The target is single-stranded DNA-binding protein from Thermomonas.

Target sequence: MKLQIEITATTATTKSGTTKAGKPWQIIEQGGMVTFPNGERRRSSLQLEADAPDLQPGIYEPKDDALYPGDFGSVQISMRAKNWQRVDSKSAGK

Starting nanobody, numbered sequentially along the chain: DVQLQASGGGSVQAGGSLRLSCVASQNIPPNVVMGWYRQVPGSQRERVALINNLGPILAGSVEGRFTISRDNAKNSIYLQMNNLKPEDSAVYYCRAELDDIYWGQGTQVTVSS

The two are predicted to dock like this:
Amino acid sequence: MKLQIEITATTATTKSGTTKAGKPWQIIEQGGMVTFPNGERRRSSLQLEADAPDLQPGIYEPKDDALYPGDFGSVQISMRAKNWQRVDSKSAGK
Amino acid sequence: DVQLQASGGGSVQAGGSLRLSCVASQNIPPNVVMGWYRQVPGSQRERVALINNLGPILAGSVEGRFTISRDNAKNSIYLQMNNLKPEDSAVYYCRAELDDIYWGQGTQVTVSS
Repeated sequence: MKLQIEITATTATTKSGTTKAGKPWQIIEQGGMVTFPNGERRRSSLQLEADAPDLQPGIYEPKDDALYPGDFGSVQISMRAKNWQRVDSKSAGK
Repeated sequence: DVQLQASGGGSVQAGGSLRLSCVASQNIPPNVVMGWYRQVPGSQRERVALINNLGPILAGSVEGRFTISRDNAKNSIYLQMNNLKPEDSAVYYCRAELDDIYWGQGTQVTVSS
């Protein structure tokens, strides 16, 4: 059973702010809707690397390398676009 | 609606420099992200550089060669492109992240070997 995100935004947008130590941060993300197996939907996004192209709108699923260990034995999932893959046929946009 | 007018493209030999300009039709608040994307025929647009009042973000492939800057008094952003390479050849588009995403018309950059 896989978590899916539908990327609905046609282009990425930037979030920015400052840390508590006063350092600026900026991230590039592309928005969509995550759907859980129980039918719940939440606004979500995938974070893009600065060099990565904007995503094609479509359905994405996490790759195996999206899973990583967290503190105290927790299992975490990466929301970076490089750890997700498009799974609908329109990803072929050739 | 905001209109973005890009200019400064042209042809240059590898190693050369160009400076792109983008003028907005109205004042753009400093916190609004503006920047440049580029597109080669047959490919999607790629992010090149972004800027707001917190500073720039540059694509790794152009870091060290390109500089983005902003002149709020002239409602303008600039892309200084140095040490140009043939792979930098593309149509360059100005972009603003306001209440919606606004794109300029694009300006052609051609770098010959």

All structures and binding outcomes described here are computed, not measured.

## Mutant 1: positions 52 and 58

Applied to the starting nanobody, our template, p.Asn52Leu + p.Leu58Arg yields a far looser predicted binder. Both positions lie in CDR2, where Asn52 grazes target Ser16 and Gln26, and Leu58 grazes target Ala50. The mutant cannot be placed reliably on the target, so its contacts are unknown. Leucine may be unwelcome beside two polar residues, but the new arginine could also be responsible.

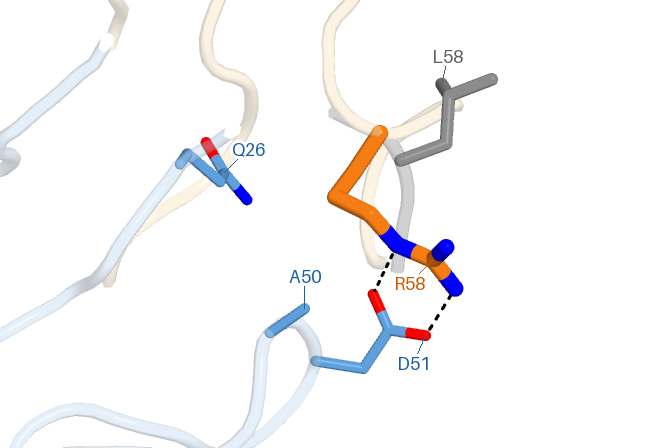
The p.Leu58Arg substitution near target Gln26, Ala50 and Asp51, with the old side chain gray, the new one orange and target residues blue. Only one of the repeated predictions is pictured each time, with dashes for its possible hydrogen bonds; the discussion ignores those that don't recur across predictions.

## Mutant 2: positions 52 and 97

Basically, p.Asn52Gln + p.Glu97Ser pushes predicted binding sharply downward. In the template, Glu97 of CDR3 rests against target Thr13 and hydrogen-bonds to both the backbone and side chain of target Thr14. No dependable model of the mutant complex emerges. Serine is probably too short to replace those bonds, although lengthening the amide at 52 may contribute.

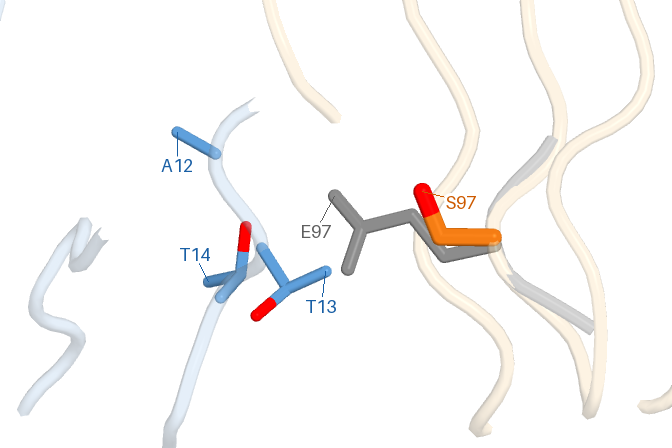
The p.Glu97Ser substitution, laid onto the template's pose beside target Ala12, Thr13 and Thr14.

## Mutant 3: positions 50 and 54

The binder with p.Leu50Phe + p.Leu54Gln is predicted to underperform the template. Both CDR2 leucines provide packing: Leu50 against target Ile28, and Leu54 against target Ser16, Gly17 and Pro24. The mutant's position on the target is uncertain. A rigid ring may crowd the first site, while a polar amide may be a poor partner for the proline at the second.

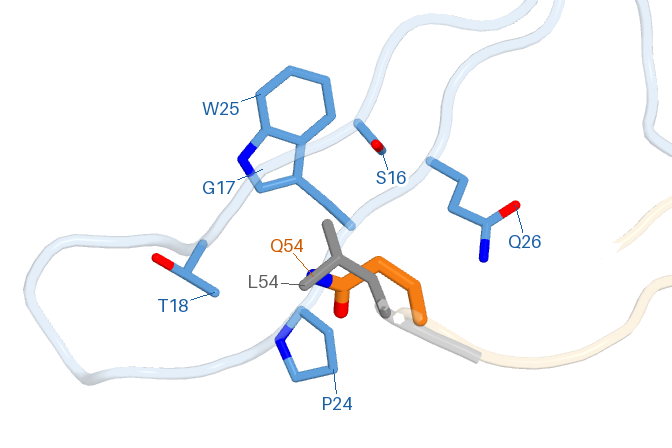
The p.Leu54Gln substitution near target Ser16, Gly17, Pro24 and Gln26.

## Mutant 4: positions 50 and 57

According to the prediction, p.Leu50Tyr + p.Ile57Leu makes the binder worse at holding the target. Template Leu50 and Ile57, both in CDR2, meet at target Ile28, and Ile57 also lies against target Gln26. The new contacts cannot be established. A second loss with an aromatic residue at 50 suggests limited room there, though the altered branching at 57 could matter too.

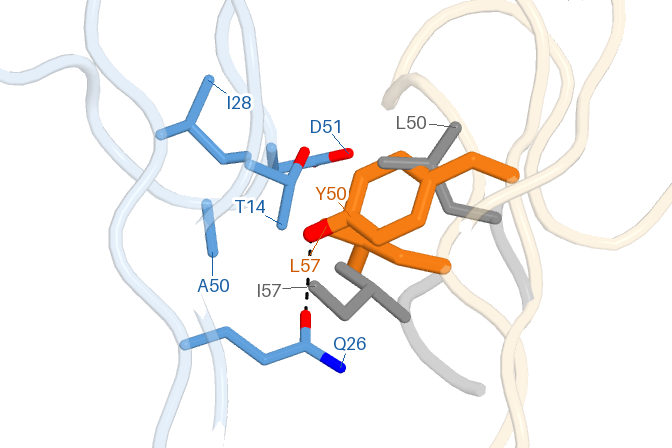
The p.Leu50Tyr + p.Ile57Leu substitutions near target Thr14, Gln26 and Ile28.

## Mutant 5: positions 58 and 101

Introducing p.Leu58Arg + p.Ile101Glu yields a looser predicted binder. Leu58 makes only a glancing contact with target Ala50, whereas Ile101 of CDR3 sits against target Thr11. Both hydrophobic side chains become charged, and the complex no longer has a trustworthy arrangement. Arginine might seem suited to the nearby target Asp51, but neither mutant carrying it shows a benefit.

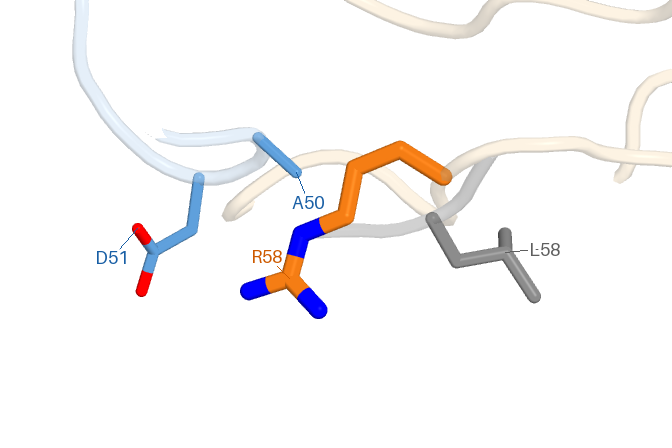
The p.Leu58Arg substitution near target Ala50 and Asp51.

## Mutant 6: positions 52 and 97

With p.Asn52His + p.Glu97His, predicted binding falls steeply. The template's light contact from Asn52 to target Ser16 and Gln26, and its hydrogen bonds from Glu97 to target Thr14, have no reliably modelled counterparts. Histidine can form hydrogen bonds, but its ring probably cannot reproduce the geometry of a carboxylate at 97. It also adds bulk at 52.

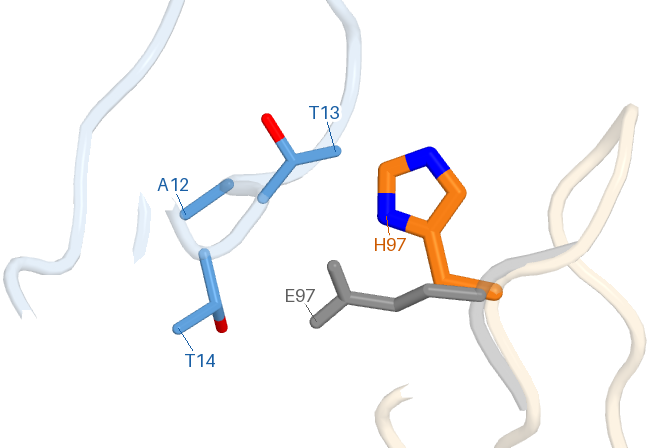
The p.Glu97His substitution, superimposed on the template's pose beside target Ala12, Thr13 and Thr14.

## Mutant 7: positions 97 and 101

The binder with p.Glu97Asn + p.Ile101Ser falls short of the template in the prediction. Both CDR3 side chains become shorter, and how the mutant sits on the target is unresolved. Asparagine may not reach target Thr14 as glutamate does, and serine offers little of the nonpolar surface that isoleucine presents to target Thr11.

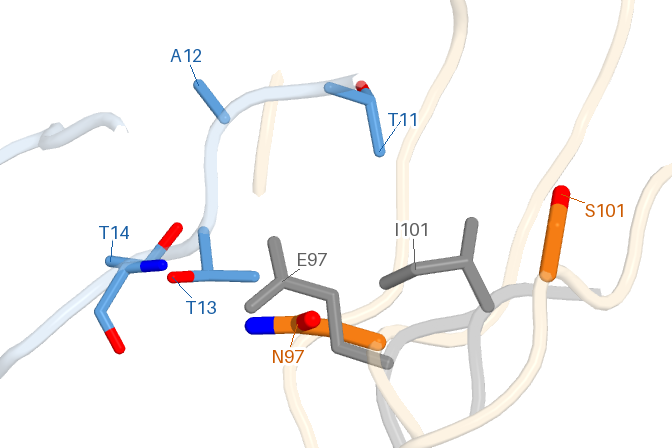
The p.Glu97Asn + p.Ile101Ser substitutions, laid onto the template's pose along target Thr11 to Thr14.

## Mutant 8: positions 33 and 54

According to the prediction, p.Val33Thr + p.Leu54Val makes the binder better at holding the target. Val33 of CDR1 simply leans on target Thr14. Threonine, nearly identical in shape, keeps that contact and adds a hydrogen bond through its hydroxyl group. In CDR2, Val54 settles against target Gln26, where leucine lay against target Ser16, Gly17 and Pro24. The backbone bond from binder Gly60 to target Asp51 is lost.

Adding a hydrogen bond without sacrificing packing is a plausible source of the gain, but the two substitutions cannot be credited separately. This mutant becomes the template.

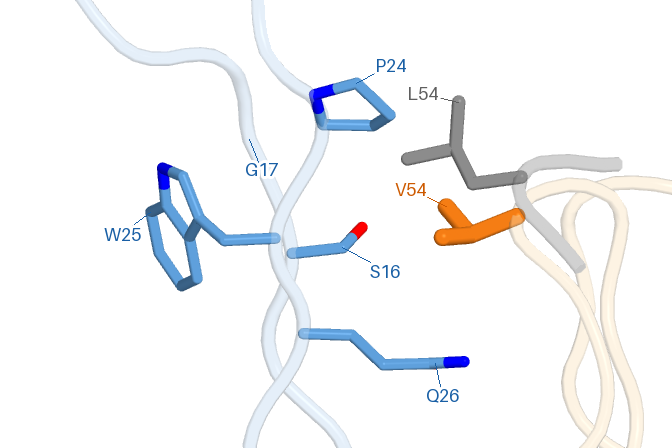
The p.Leu54Val substitution near target Ser16, Gly17, Pro24 and Gln26.

## Mutant 9: positions 55 and 97

Applied to the new template, p.Gly55Pro + p.Glu97Tyr yields a much looser predicted binder. In CDR2, Pro55 retains glycine's backbone hydrogen bond to target Gln26. Tyr97 lies against target Ala12 and Thr13 but gives up all of glutamate's contacts with target Thr14. Elsewhere, binder Thr33 gains a hydrogen bond to target Thr13, and binder Leu50 and Asn52 reach target Thr14. These additions evidently do not compensate, which suggests that the bonds from Glu97 are especially valuable, although proline may carry its own cost.

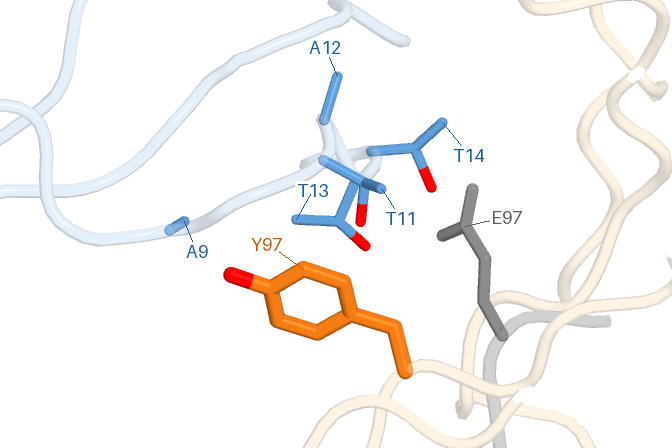
The p.Glu97Tyr substitution beside target Ala12, Thr13 and Thr14.

## Mutant 10: positions 52 and 55

Basically, p.Asn52Thr + p.Gly55Pro moves predicted binding downward. In the current template, Asn52 and the Gly55 backbone each hydrogen-bond to target Gln26. Both bonds disappear: Thr52 only skims target Ser16 and Gln26, and Pro55 rests on target Pro24. Binder Ile101 and Trp103 gain packing against target Thr13 and Thr11, respectively, but this apparently does not make up for the loss. Proline restricts the backbone far more than glycine and may reshape CDR2.

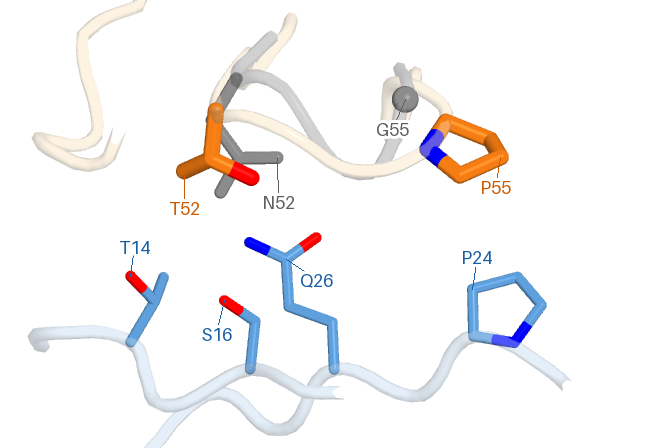
The p.Asn52Thr + p.Gly55Pro substitutions near target Ser16, Pro24 and Gln26.

## Mutant 11: positions 52 and 99

The binder with p.Asn52Thr + p.Asp99Ser is predicted to outbind the template. This time Thr52 keeps the hydrogen bond to target Gln26 and also nestles against target Thr14, a double role suited to a side chain with both a hydroxyl and a methyl group. Binder Val54 gains contact with target Gly17, and the backbone bond to target Gln26 passes from binder Gly55 to Pro56.

Neither aspartate nor serine at CDR3 position 99 touches the target consistently, so the contacts point to Thr52, though an indirect effect of removing the charge remains possible. The contrast with mutant 10 casts suspicion on Pro55. Both substitutions are carried into the template.

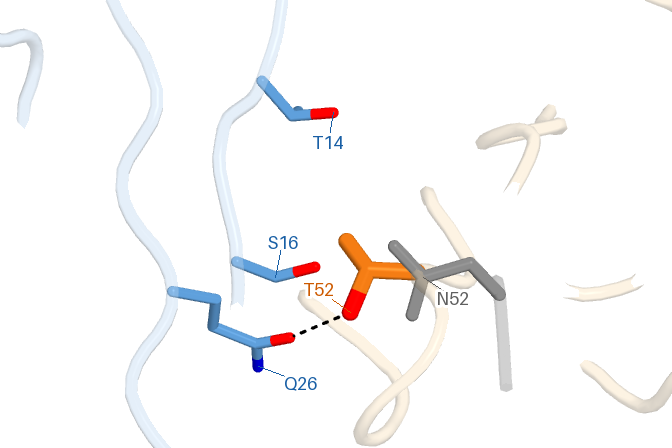
The p.Asn52Thr substitution among target Thr14, Ser16 and Gln26.

## Mutant 12: positions 95 and 97

According to the prediction, p.Arg95Lys + p.Glu97Ala makes the binder far worse at holding the target. In CDR3, Lys95 preserves arginine's hydrogen bonds to target Thr11 and the Ala12 backbone, and adds packing on Thr11. Ala97, however, has no lasting contact with the target, and binder Val54 withdraws from target Gly17 and Pro24. Since lysine maintains its position's contacts, removal of the glutamate is the likelier cause.

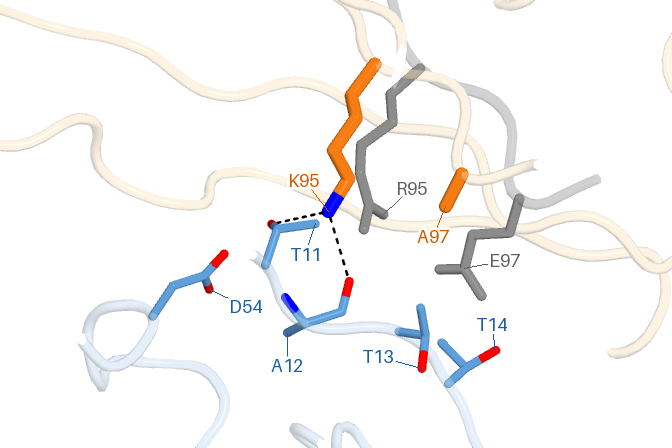
The p.Arg95Lys + p.Glu97Ala substitutions along target Thr11 to Thr14.

## Mutant 13: positions 58 and 97

Introducing p.Leu58Asn + p.Glu97Phe yields a far looser predicted binder. No convincing arrangement of the complex is found. Leu58 only brushes target Ala50, whereas Glu97 hydrogen-bonds to target Thr14, which a phenyl ring cannot do. Position 97 is again the stronger suspect.

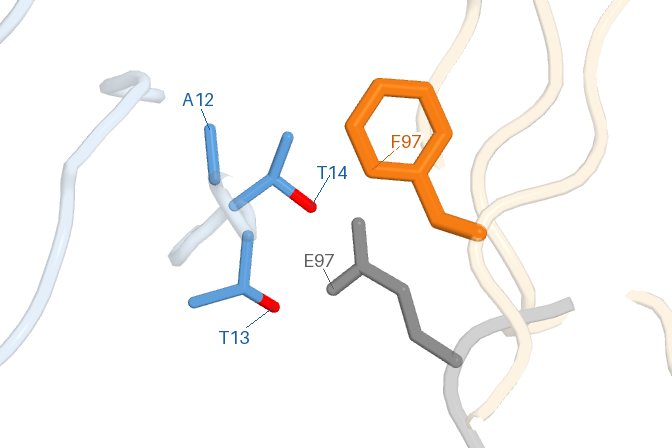
The p.Glu97Phe substitution beside target Ala12, Thr13 and Thr14.

## Mutant 14: positions 52 and 54

Restoring two starting residues, p.Thr52Asn + p.Val54Leu pushes predicted binding downward. Asn52 still hydrogen-bonds to target Gln26 but lacks threonine's packing against target Thr14. Leu54 contacts target Pro24 and Gln26 but misses Gly17, and the backbone bond from binder Pro56 to target Gln26 is lost. Because Thr33 and Ser99 remain, this comparison supports the value of Thr52 and Val54 as a pair. Their compact, beta-branched side chains seem to seat CDR2 more closely.

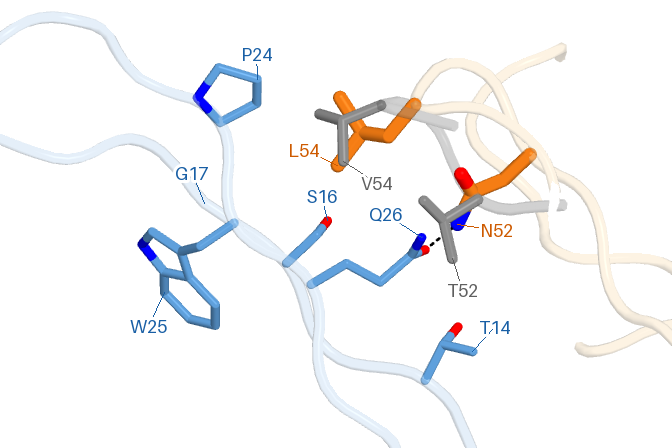
The p.Thr52Asn + p.Val54Leu substitutions near target Thr14, Gly17, Pro24 and Gln26.

## Mutant 15: positions 52 and 53

The binder with p.Thr52Glu + p.Asn53Gln is predicted to underperform the template by a wide margin. Glu52 hydrogen-bonds to target Ser16 and Gln26, and binder Gly55 recovers its backbone bond to that glutamine. Gln53, like the asparagine before it, scarcely reaches target Ser16. Packing suffers, however: binder positions 33 and 52 lose their packing on target Thr14, binder Leu50 leaves target Ile28, and binder Val54 leaves target Gly17. The longer side chains may prop the surfaces apart, so that extra hydrogen bonds come at the expense of fit.

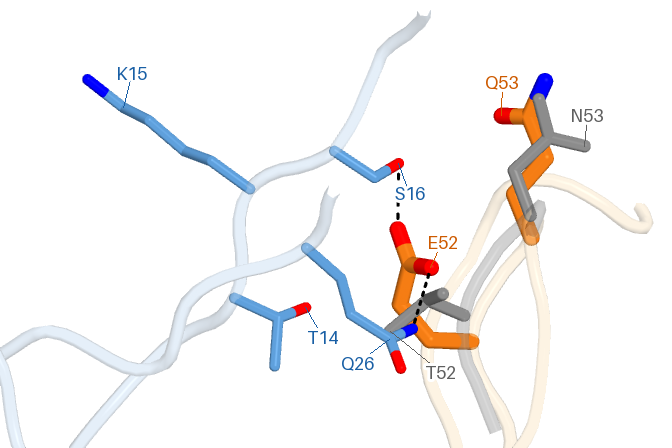
The p.Thr52Glu + p.Asn53Gln substitutions near target Thr14, Ser16 and Gln26.

## Mutant 16: positions 55 and 95

According to the prediction, p.Gly55Glu + p.Arg95Phe leaves the binder much less able to hold the target. Template Gly55 now makes only faint contact with target Gln26, while Arg95 hydrogen-bonds to target Thr11 and the Ala12 backbone. The mutant's contacts cannot be determined. Unlike lysine, phenylalanine has no side-chain donor for those bonds, and glutamate may disfavor a loop conformation open to glycine.

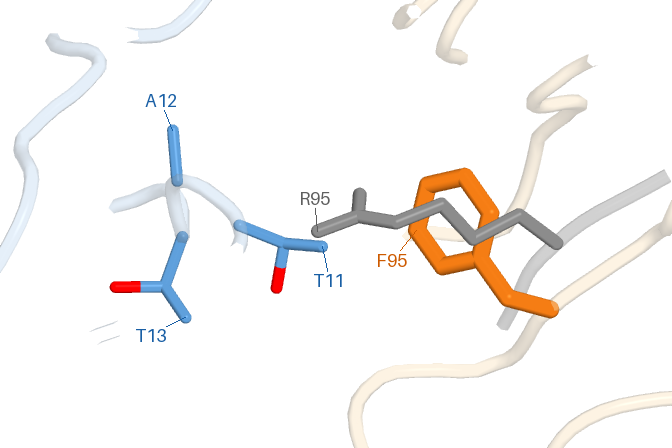
The p.Arg95Phe substitution beside target Thr11, Ala12 and Thr13.

## Mutant 17: positions 33 and 54

Applied to the template, p.Thr33Ser + p.Val54Ala yields a looser predicted binder. Ser33 keeps both the hydrogen bond and the packing with target Thr14. Ala54 still touches target Gln26 but no longer reaches target Gly17 or Pro24. The visible loss is at 54, suggesting that alanine is too small, although the missing methyl group at 33 may also count.

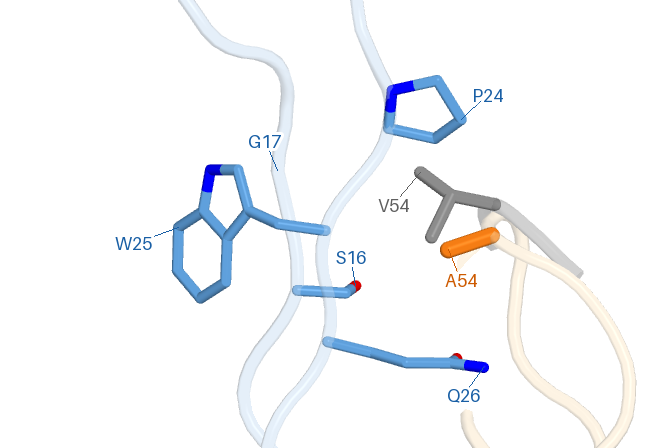
The p.Val54Ala substitution near target Gly17, Pro24 and Gln26.

## The resulting design

The best design is mutant 11, which differs from the start by p.Val33Thr + p.Asn52Thr + p.Leu54Val + p.Asp99Ser. It is predicted to bind far better than the starting nanobody, and its modelled interface carries moderate confidence.

Final sequence: DVQLQASGGGSVQAGGSLRLSCVASQNIPPNVTMGWYRQVPGSQRERVALITNVGPILAGSVEGRFTISRDNAKNSIYLQMNNLKPEDSAVYYCRAELSDIYWGQGTQVTVSS

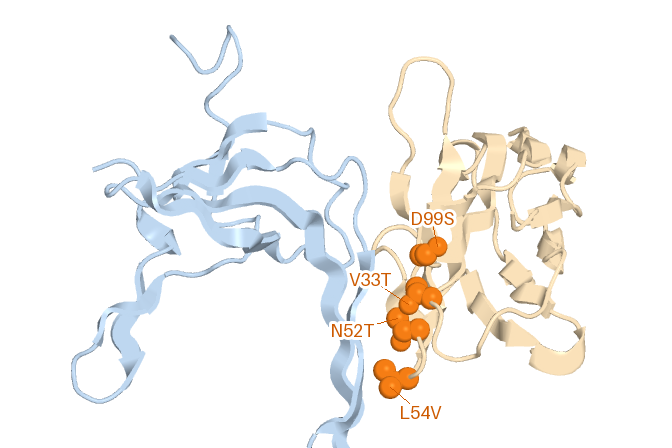
The whole final complex, with the target pale blue, the binder pale orange and the side chains that differ from the start as orange spheres.

Along target Thr11 to Thr14, the predictions favor well-placed hydrogen-bonding groups on the binder: a small hydroxyl-bearing residue at 33, a long donor such as arginine at 95, and above all glutamate at 97, with isoleucine at 101 providing packing. Every mutant that replaces Glu97 fares worse, whether the replacement is small, polar or aromatic.

In CDR2, they favor compact side chains: Thr52 between target Thr14 and Gln26, Val54 against target Gly17, Pro24 and Gln26, and aliphatic Leu50 and Ile57 on target Ile28. Binder Pro56 adds a backbone bond to target Gln26. The framework holds the target's loop around Asp54, which forms hydrogen bonds with binder Tyr37 and Gln44 and a salt bridge with binder Arg47. That arginine also bonds to the backbone of target Glu49, Ala50 and Ala52. These framework positions are untested.

Because all substitutions come in pairs, the cautions about single positions are inferences. The predictions disfavor aromatic rings at binder positions 50 and 95, long or bulky residues at 52, alanine or glutamine at 54, replacement of Gly55, arginine at 58, and polar residues at 101. On this target, they favor hydrogen bonds that are added while close packing is preserved.